User: The target is the glutaredoxin domain of monothiol glutaredoxin-S11 from Oryza sativa subsp. japonica.

Target sequence: KERLESLVNFSTVMAFIKGTPEEPKCGFSGKLVHILKQEKIPFSSFDILTDDEVRQGLKLLSNWPSYPQLYINGELVGGSDIVMEMHKSGELKKVLSEKGIVA

Starting nanobody, numbered sequentially: EVQLVESGGGVVQPGGSLRLSCAASGFTSSTYIMYWYRQAAGIERELIASITYDGDTDYVDSVKGRFTISRDNSENTMYLQMNSLRAEDTGLYYCAASRRRGGVVSFYWGQGTLVTVSS

In silico complex, binder last:
């Protein structure tokens, strides 16, 4: 449990995905990565396919049932579809700007 | 109170089609994203399709081209059109929804509807 909180707080923007940003293993994870790269948002990632304890544990910790999961300052934002809606509305850029991550 | 009620599950032969529906209520004055999840025996529940409030869709590769998610926001109803069904599509299909409100993310589940694909 403490390990999960450590991972969630590893960086200001932390993404838990299937695969890597270079090779996402599912379309939902790829969509999230695409948004972050398109907006030039710096982020770290963890490939949950490599660690089943992390995969199962974060579902319980966050009460979010699938991947990807995006965290900002250790707090769950949501999956790729919530992030897409925030991206389209400008909320994603606003939240990150308020936290000093982007201009 | 948020409620999601699935319908349309049943038994169908390989190659057949089914259309699932999910009626949502309780989302007054807010937008929400809707999802279909699938759970086969012995496997964890998995996201297979999503649709945003404005109609942007996404799918897992195994159903792409065979399943179509759609929604009617005036009726607060989501659909999953399933074509070219295979035995591996057998499972419980769950409607789900999420919203982000005041920085808080909420996630809601339906009861599930069973789809059985067998010869």

All structures and binding outcomes here are computed predictions, not assay results.

The first mutant carries Y53S and V105I. What happens?

Expert: Y53 in the binder's CDR2 makes a backbone hydrogen bond with target E85, and V105 in CDR3 touches target W64 and I82. The predicted effect is neutral, so the start remains the reference, the best design so far. S53 adds a hydrogen bond to E85, while I105 trades I82 for target L76 and V77, perhaps an even exchange.

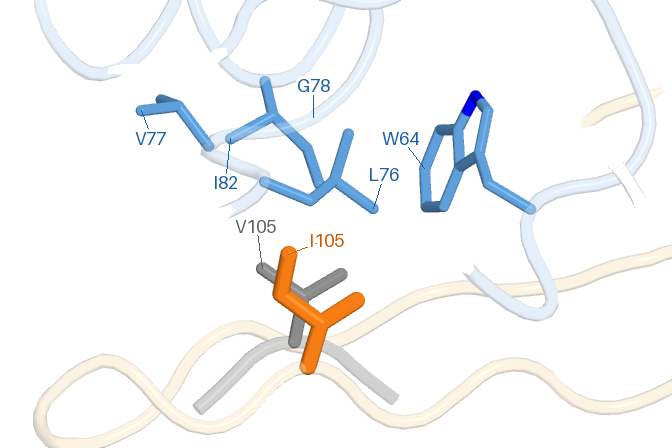
V105I is shown near target W64, L76, V77 and I82, with the old side chain gray, the new one orange and target residues blue. In every panel, a dashed line is a polar contact in that particular model; a bond that most other predictions lack is treated as absent in the text.

User: What about I33F, T52R and S98M?

Expert: I33 in CDR1 rests against the target's helical D81, I82 and E85, while binder T52 touches E85 and S98 touches target W64. The calculation has no preference. Contact with I82 passes from position 33 to M98, which leaves W64, and R52 sits near the like charge of target K88. Gains and losses may cancel.

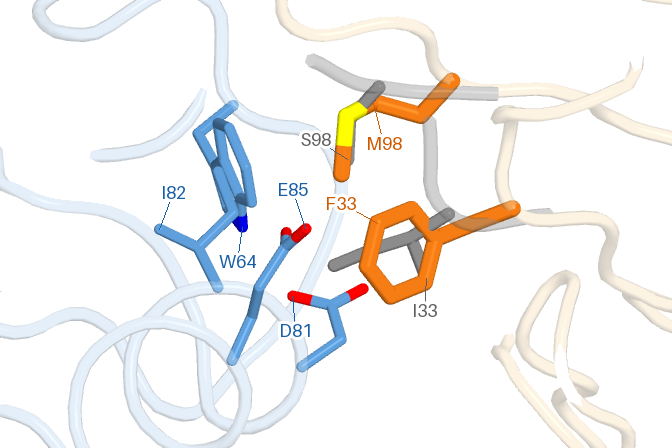
I33F and S98M appear with target W64, D81, I82 and E85.

User: And T52Y with D58L?

Expert: T52 touches target E85, and D58 in CDR2 lies against target F28 and forms a salt bridge with K31. This mutant is disfavored by the calculation. Y52 spreads over target M84, E85 and K88, and L58 over G27, F28 and K31, but binder I33 loses E85 and S98 loses target W64. The larger, greasier pair may unsettle its neighbors.

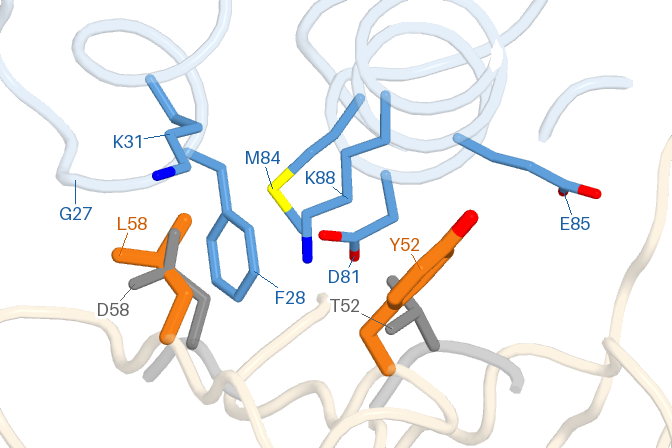
D58L and T52Y are drawn with target F28, K31, M84, E85 and K88.

User: What does Y53S do alone?

Expert: Y53 has its backbone hydrogen bond with target E85. The prediction is essentially unchanged. Serine adds a second bond, possibly offset because binder D54 approaches the similarly charged E85 and binder E44 loses its salt bridge to target R55.

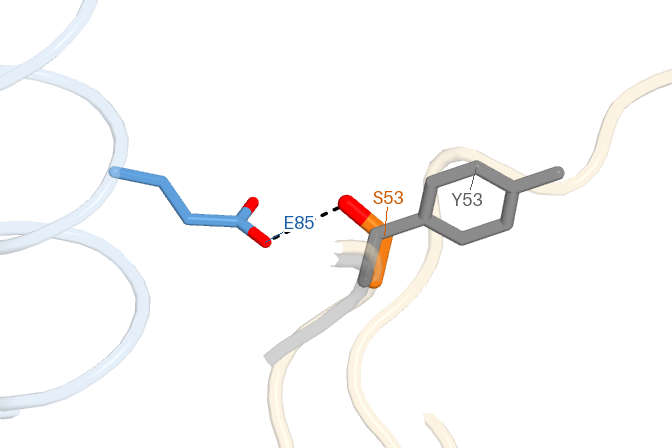
Y53S is shown beside target E85.

User: How do I33Y and R100T fare?

Expert: I33 touches target D81, I82 and E85. R100 in CDR3 hydrogen-bonds to the target's V77 backbone, lies along I82 and M86, and pairs with E91. The predicted effect is strongly negative, and no reliable binding arrangement emerges. Threonine probably lacks arginine's reach, though the tyrosine may also contribute.

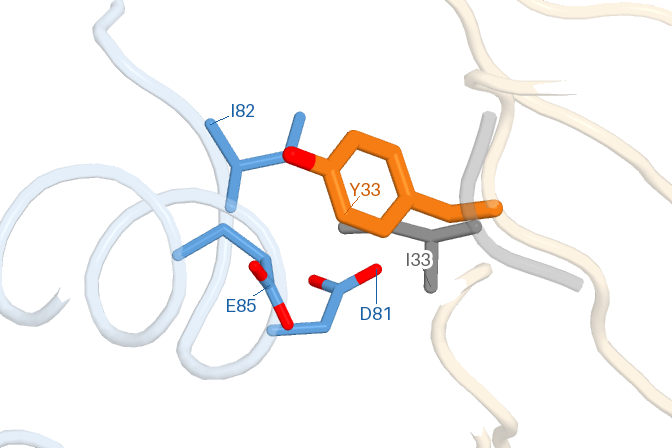
I33Y appears with target D81, I82 and E85.

User: What about I33V, S98I and F107Y?

Expert: I33 meets the target helix around I82, while S98 and F107 in CDR3 touch target W64, with F107 also covering P65. The calculation heavily disfavors this mutant. Its placement is too uncertain for contacts to explain why, though added bulk or a hydroxyl near W64 might fit poorly.

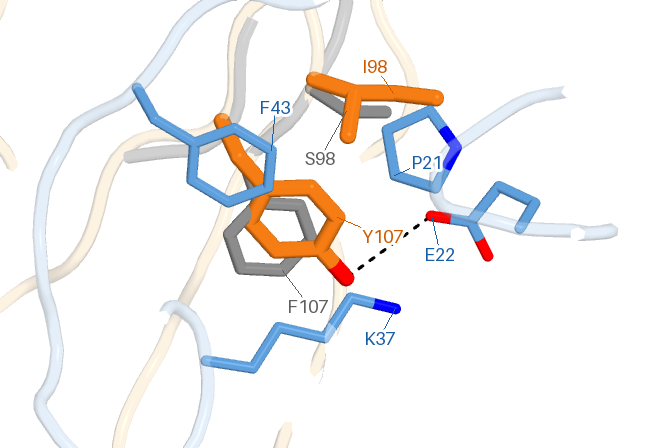
F107Y and S98I are shown with target P21, E22, K37 and F43, the old binder overlaid on the new pose.

User: And Y53V with V105E?

Expert: Y53 bonds with target E85, and V105 sits against target W64 and I82. The predicted effect is sharply negative, with no dependable pose. Placing a charge on that hydrophobic patch is a plausible cause, but neither substitution is isolated.

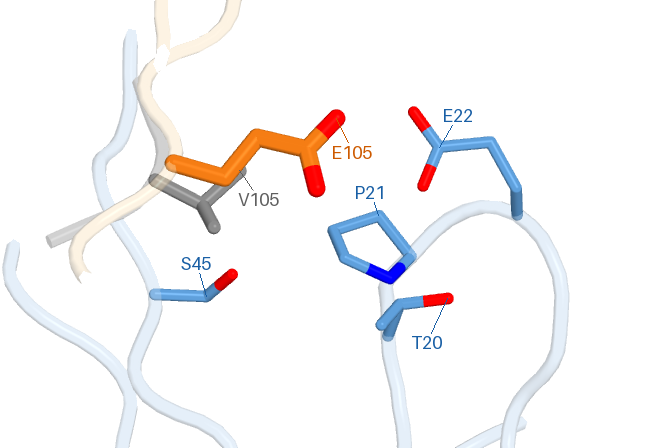
V105E is shown with target T20, P21, E22 and S45, the old binder overlaid on the new pose.

User: What follows from D56W, S98V and R100V?

Expert: D56 in CDR2 forms a salt bridge with target K88, S98 touches target W64, and R100 spans target V77, I82, M86 and E91. This combination is strongly disfavored by the calculation and cannot be placed reliably. Removing two charged partners of the target may be responsible.

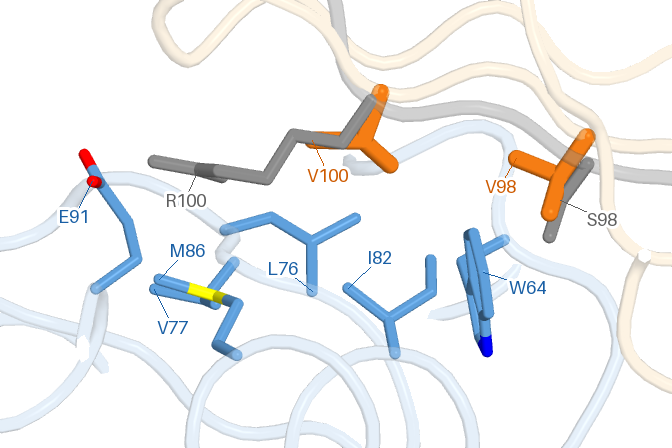
R100V and S98V appear with target W64, V77, I82, M86 and E91.

User: How about Y53S with D58N?

Expert: Y53 bonds with target E85, and D58 contacts target F28 and K31. The predicted effect is positive, and both substitutions enter the reference. S53 adds its bond to E85. N58 exchanges the K31 salt bridge for a hydrogen bond to the target's G27 backbone, and binder S50 and V60 close in on F28. Since Y53S alone is neutral, D58N probably makes the difference, perhaps because an uncharged amide sits better beside the aromatic ring.

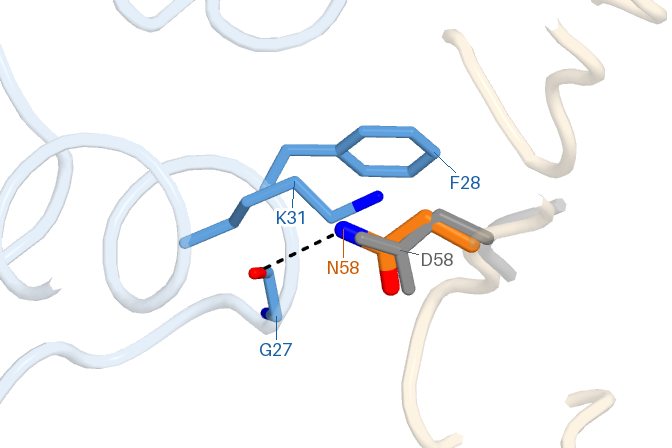
D58N is drawn with target G27, F28 and K31.

User: On that reference, what do S53K, S98V and R100K do?

Expert: S53 bonds twice with target E85, S98 touches target W64, and R100 reaches target V77, I82, M86 and E91. The calculation disfavors the mutant. V98 gains I82, but both lysines only graze their partners, suggesting that positive charge alone cannot replace arginine's shape and hydrogen bonding.

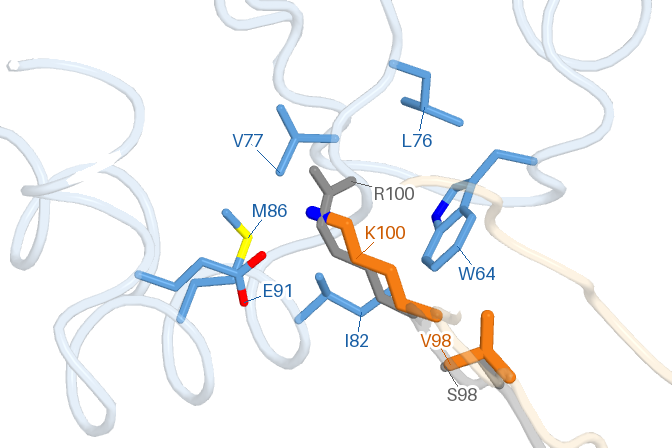
R100K and S98V are shown with target W64, V77, I82, M86 and E91.

User: And V105I by itself?

Expert: V105 touches target W64 and I82. The predicted effect is neutral. Isoleucine keeps W64 and moves from I82 to target L76 and V77, apparently relocating the packing without improving it.

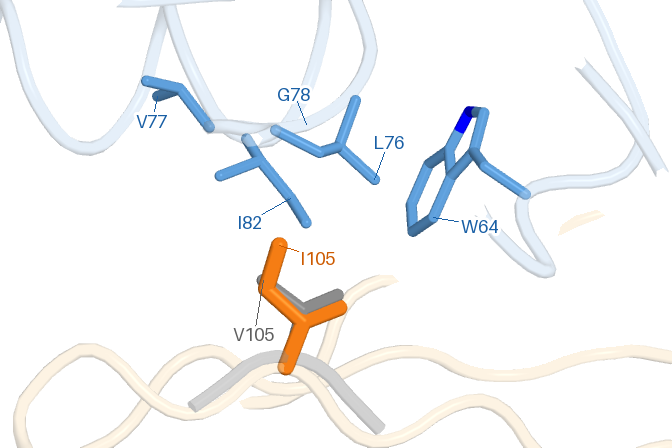
V105I appears with target W64, L76, V77 and I82.

User: What if I33V accompanies V105I?

Expert: I33 touches target D81, I82 and E85, and V105 touches target W64 and I82. The pair is neither favored nor disfavored. Both positions release I82, while I105 reaches target L76 and V77. V33 retains D81 and E85, so a smaller hydrophobic residue seems tolerable.

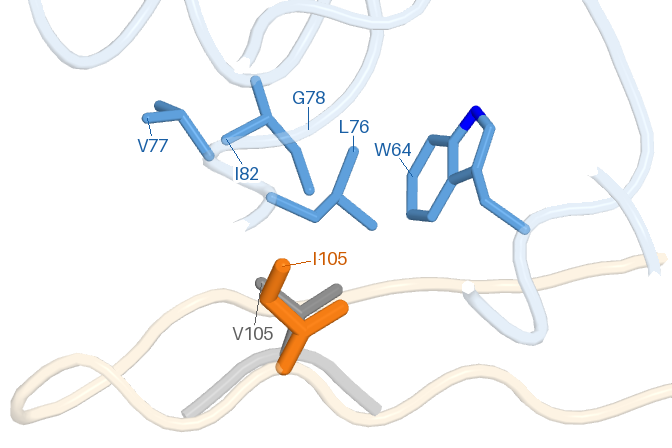
V105I is drawn among target W64, L76, V77, G78 and I82.

User: What about I33T, S53Y and V105G?

Expert: I33 and V105 share target I82, V105 also meets target W64, and S53 bonds with target E85. There is a large negative predicted effect, and the pose is unresolved. Because tyrosine at 53 is tolerated in the start, lost hydrophobic packing at 33 or 105 is the likelier cause.

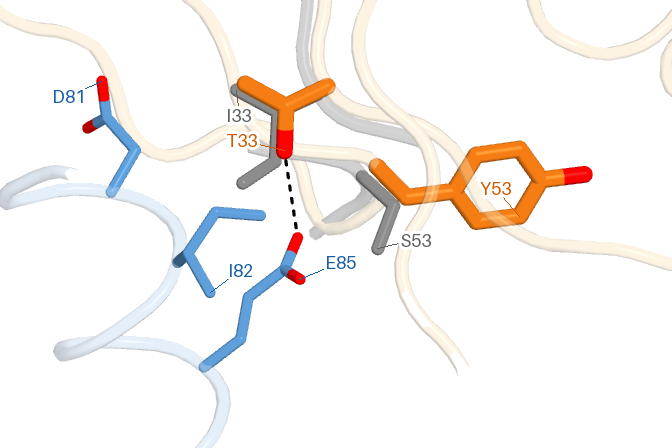
I33T and S53Y appear with target D81, I82 and E85.

User: How does D54G fare?

Expert: In the current reference, D54 in CDR2 forms a salt bridge with target K88. The calculation is indifferent to the substitution. Glycine makes no lasting contact, and binder R100 loses target E91, while binder E46 gains salt bridges to target K18 and R55, which may compensate.

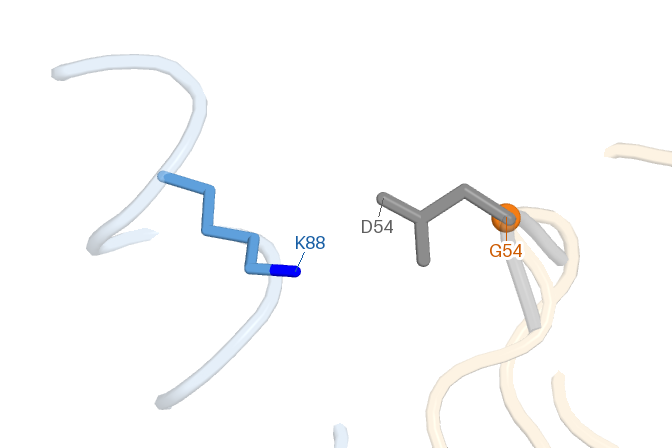
D54G is shown with target K88.

User: And S29I, D54G and S98A together?

Expert: S29 in CDR1 has no stable target contact, D54 pairs with target K88, and S98 touches target W64. This mutant is favored by the calculation, and all three substitutions join the reference. I29 still has no steady partner, G54 only brushes target E85, and A98 keeps W64. Binder T52 gains target D81, and R100 settles against target V77 but loses E91. As D54G alone is neutral, a less polar residue beside W64 may help, though S29I could also contribute.

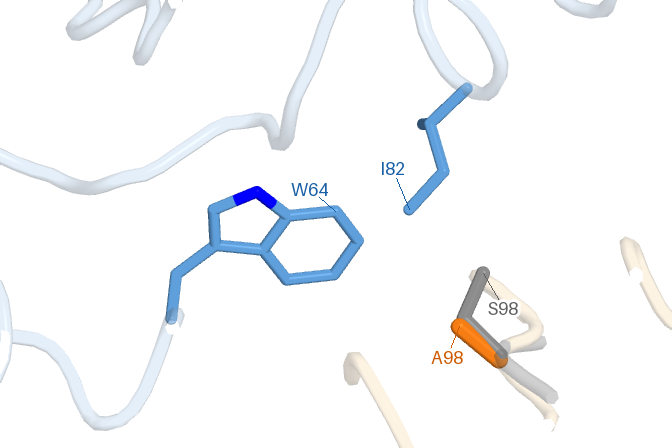
S98A is drawn with target W64 and I82.

User: What do N58D and G102R do?

Expert: Here N58 lies against target F28 and K31, while G102 in CDR3 has no consistent partner. The predicted effect is negative. D58 restores the K31 salt bridge, but binder S50 loses F28 and T52 loses target D81. R102 makes no steady contact. This fits a preference for asparagine at 58, although replacing glycine could also strain CDR3.

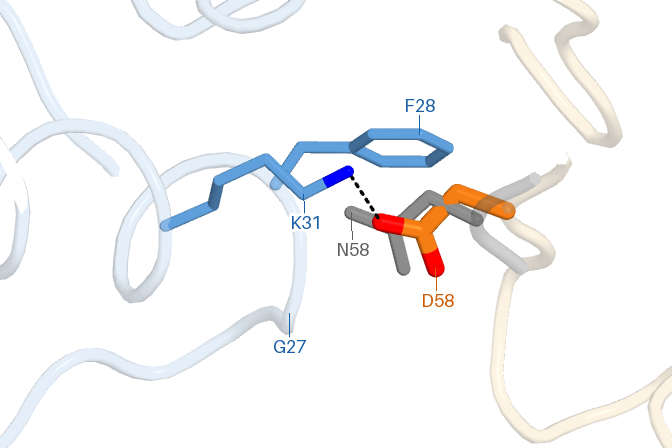
N58D appears with target G27, F28 and K31.

User: How about S53Y with F107D?

Expert: S53 bonds twice with target E85, and F107 covers target W64 and P65. The calculation strongly disfavors the pair. Y53 merely rests against E85, D107 loses P65, and binder V105 loses W64. A small carboxylate probably replaces a ring poorly on this nonpolar loop, and the lost hydrogen bonds may add to the cost.

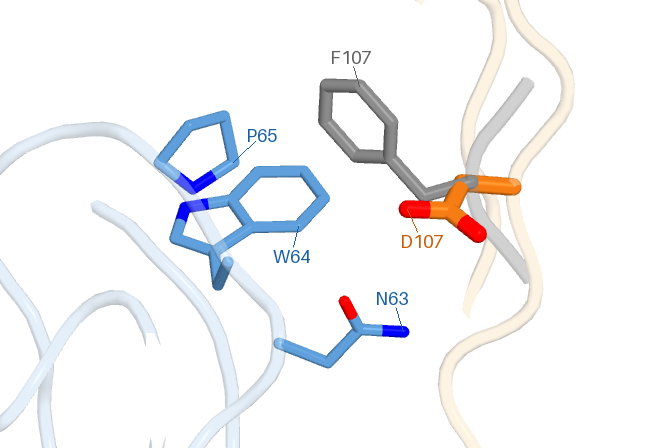
F107D is shown with target N63, W64 and P65.

User: What does V105I do on the current reference?

Expert: V105 now touches only target W64. The predicted effect is positive, and the mutant becomes the reference. I105 contacts target W64, L76 and I82 together. Its extra carbon appears to add packing here, whereas in earlier backgrounds it exchanges one contact for others.

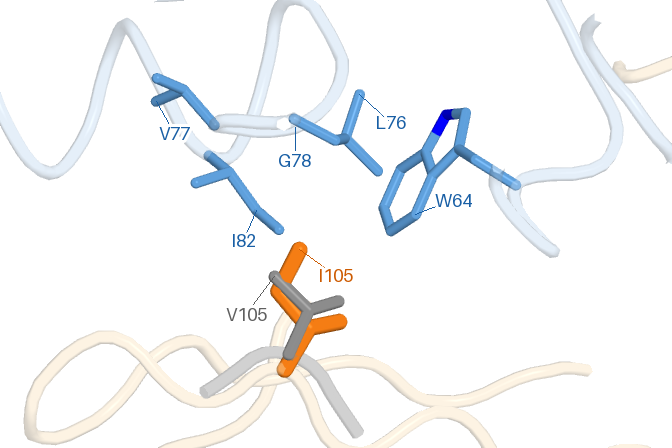
V105I is shown beside target W64, L76, V77 and I82.

User: Which design ranks best overall?

Expert: The one carrying S29I, Y53S, D54G, D58N, S98A and V105I. The calculation strongly favors it over the start and predicts its interface with confidence.

Its sequence: EVQLVESGGGVVQPGGSLRLSCAASGFTISTYIMYWYRQAAGIERELIASITSGGDTNYVDSVKGRFTISRDNSENTMYLQMNSLRAEDTGLYYCAAARRRGGVISFYWGQGTLVTVSS

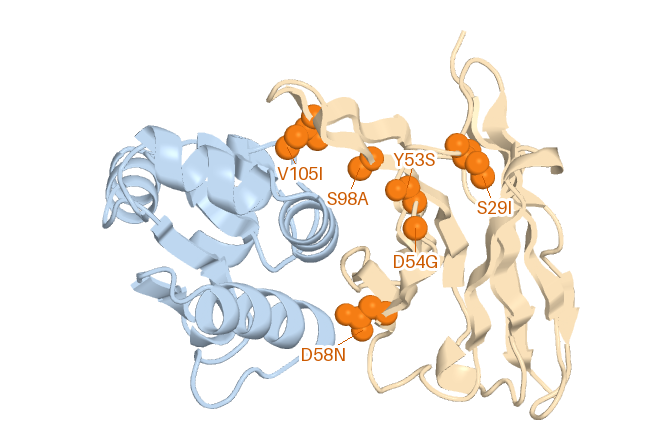
The whole final complex shows the target in pale blue, the binder in pale orange and side chains differing from the start as orange spheres.

User: What does this target want from a binder?

Expert: The predictions favor hydrophobic cover for target W64, P65 and I82. The binder supplies it through a small A98, a branched I105, aromatic F107 and W109, and a nonpolar residue at 33. They also favor arginine at 100 to reach the target's V77 backbone, and asparagine at 58 beside target G27 and F28, with binder L47, S50 and V60 around that ring.

Polar contacts complete the modelled interface: binder Y37 with target S66, S50 with target D81, S53 with target E85, D56 with target K88, and E44 with target R55, Q56 and K59.

Mutants that put acids at 105 or 107, strip the side chain from 105 or replace R100 are disfavored, although each carries other substitutions too. Individual salt bridges appear more expendable than packing, and a substitution predicted to be neutral in one background can be favored in another.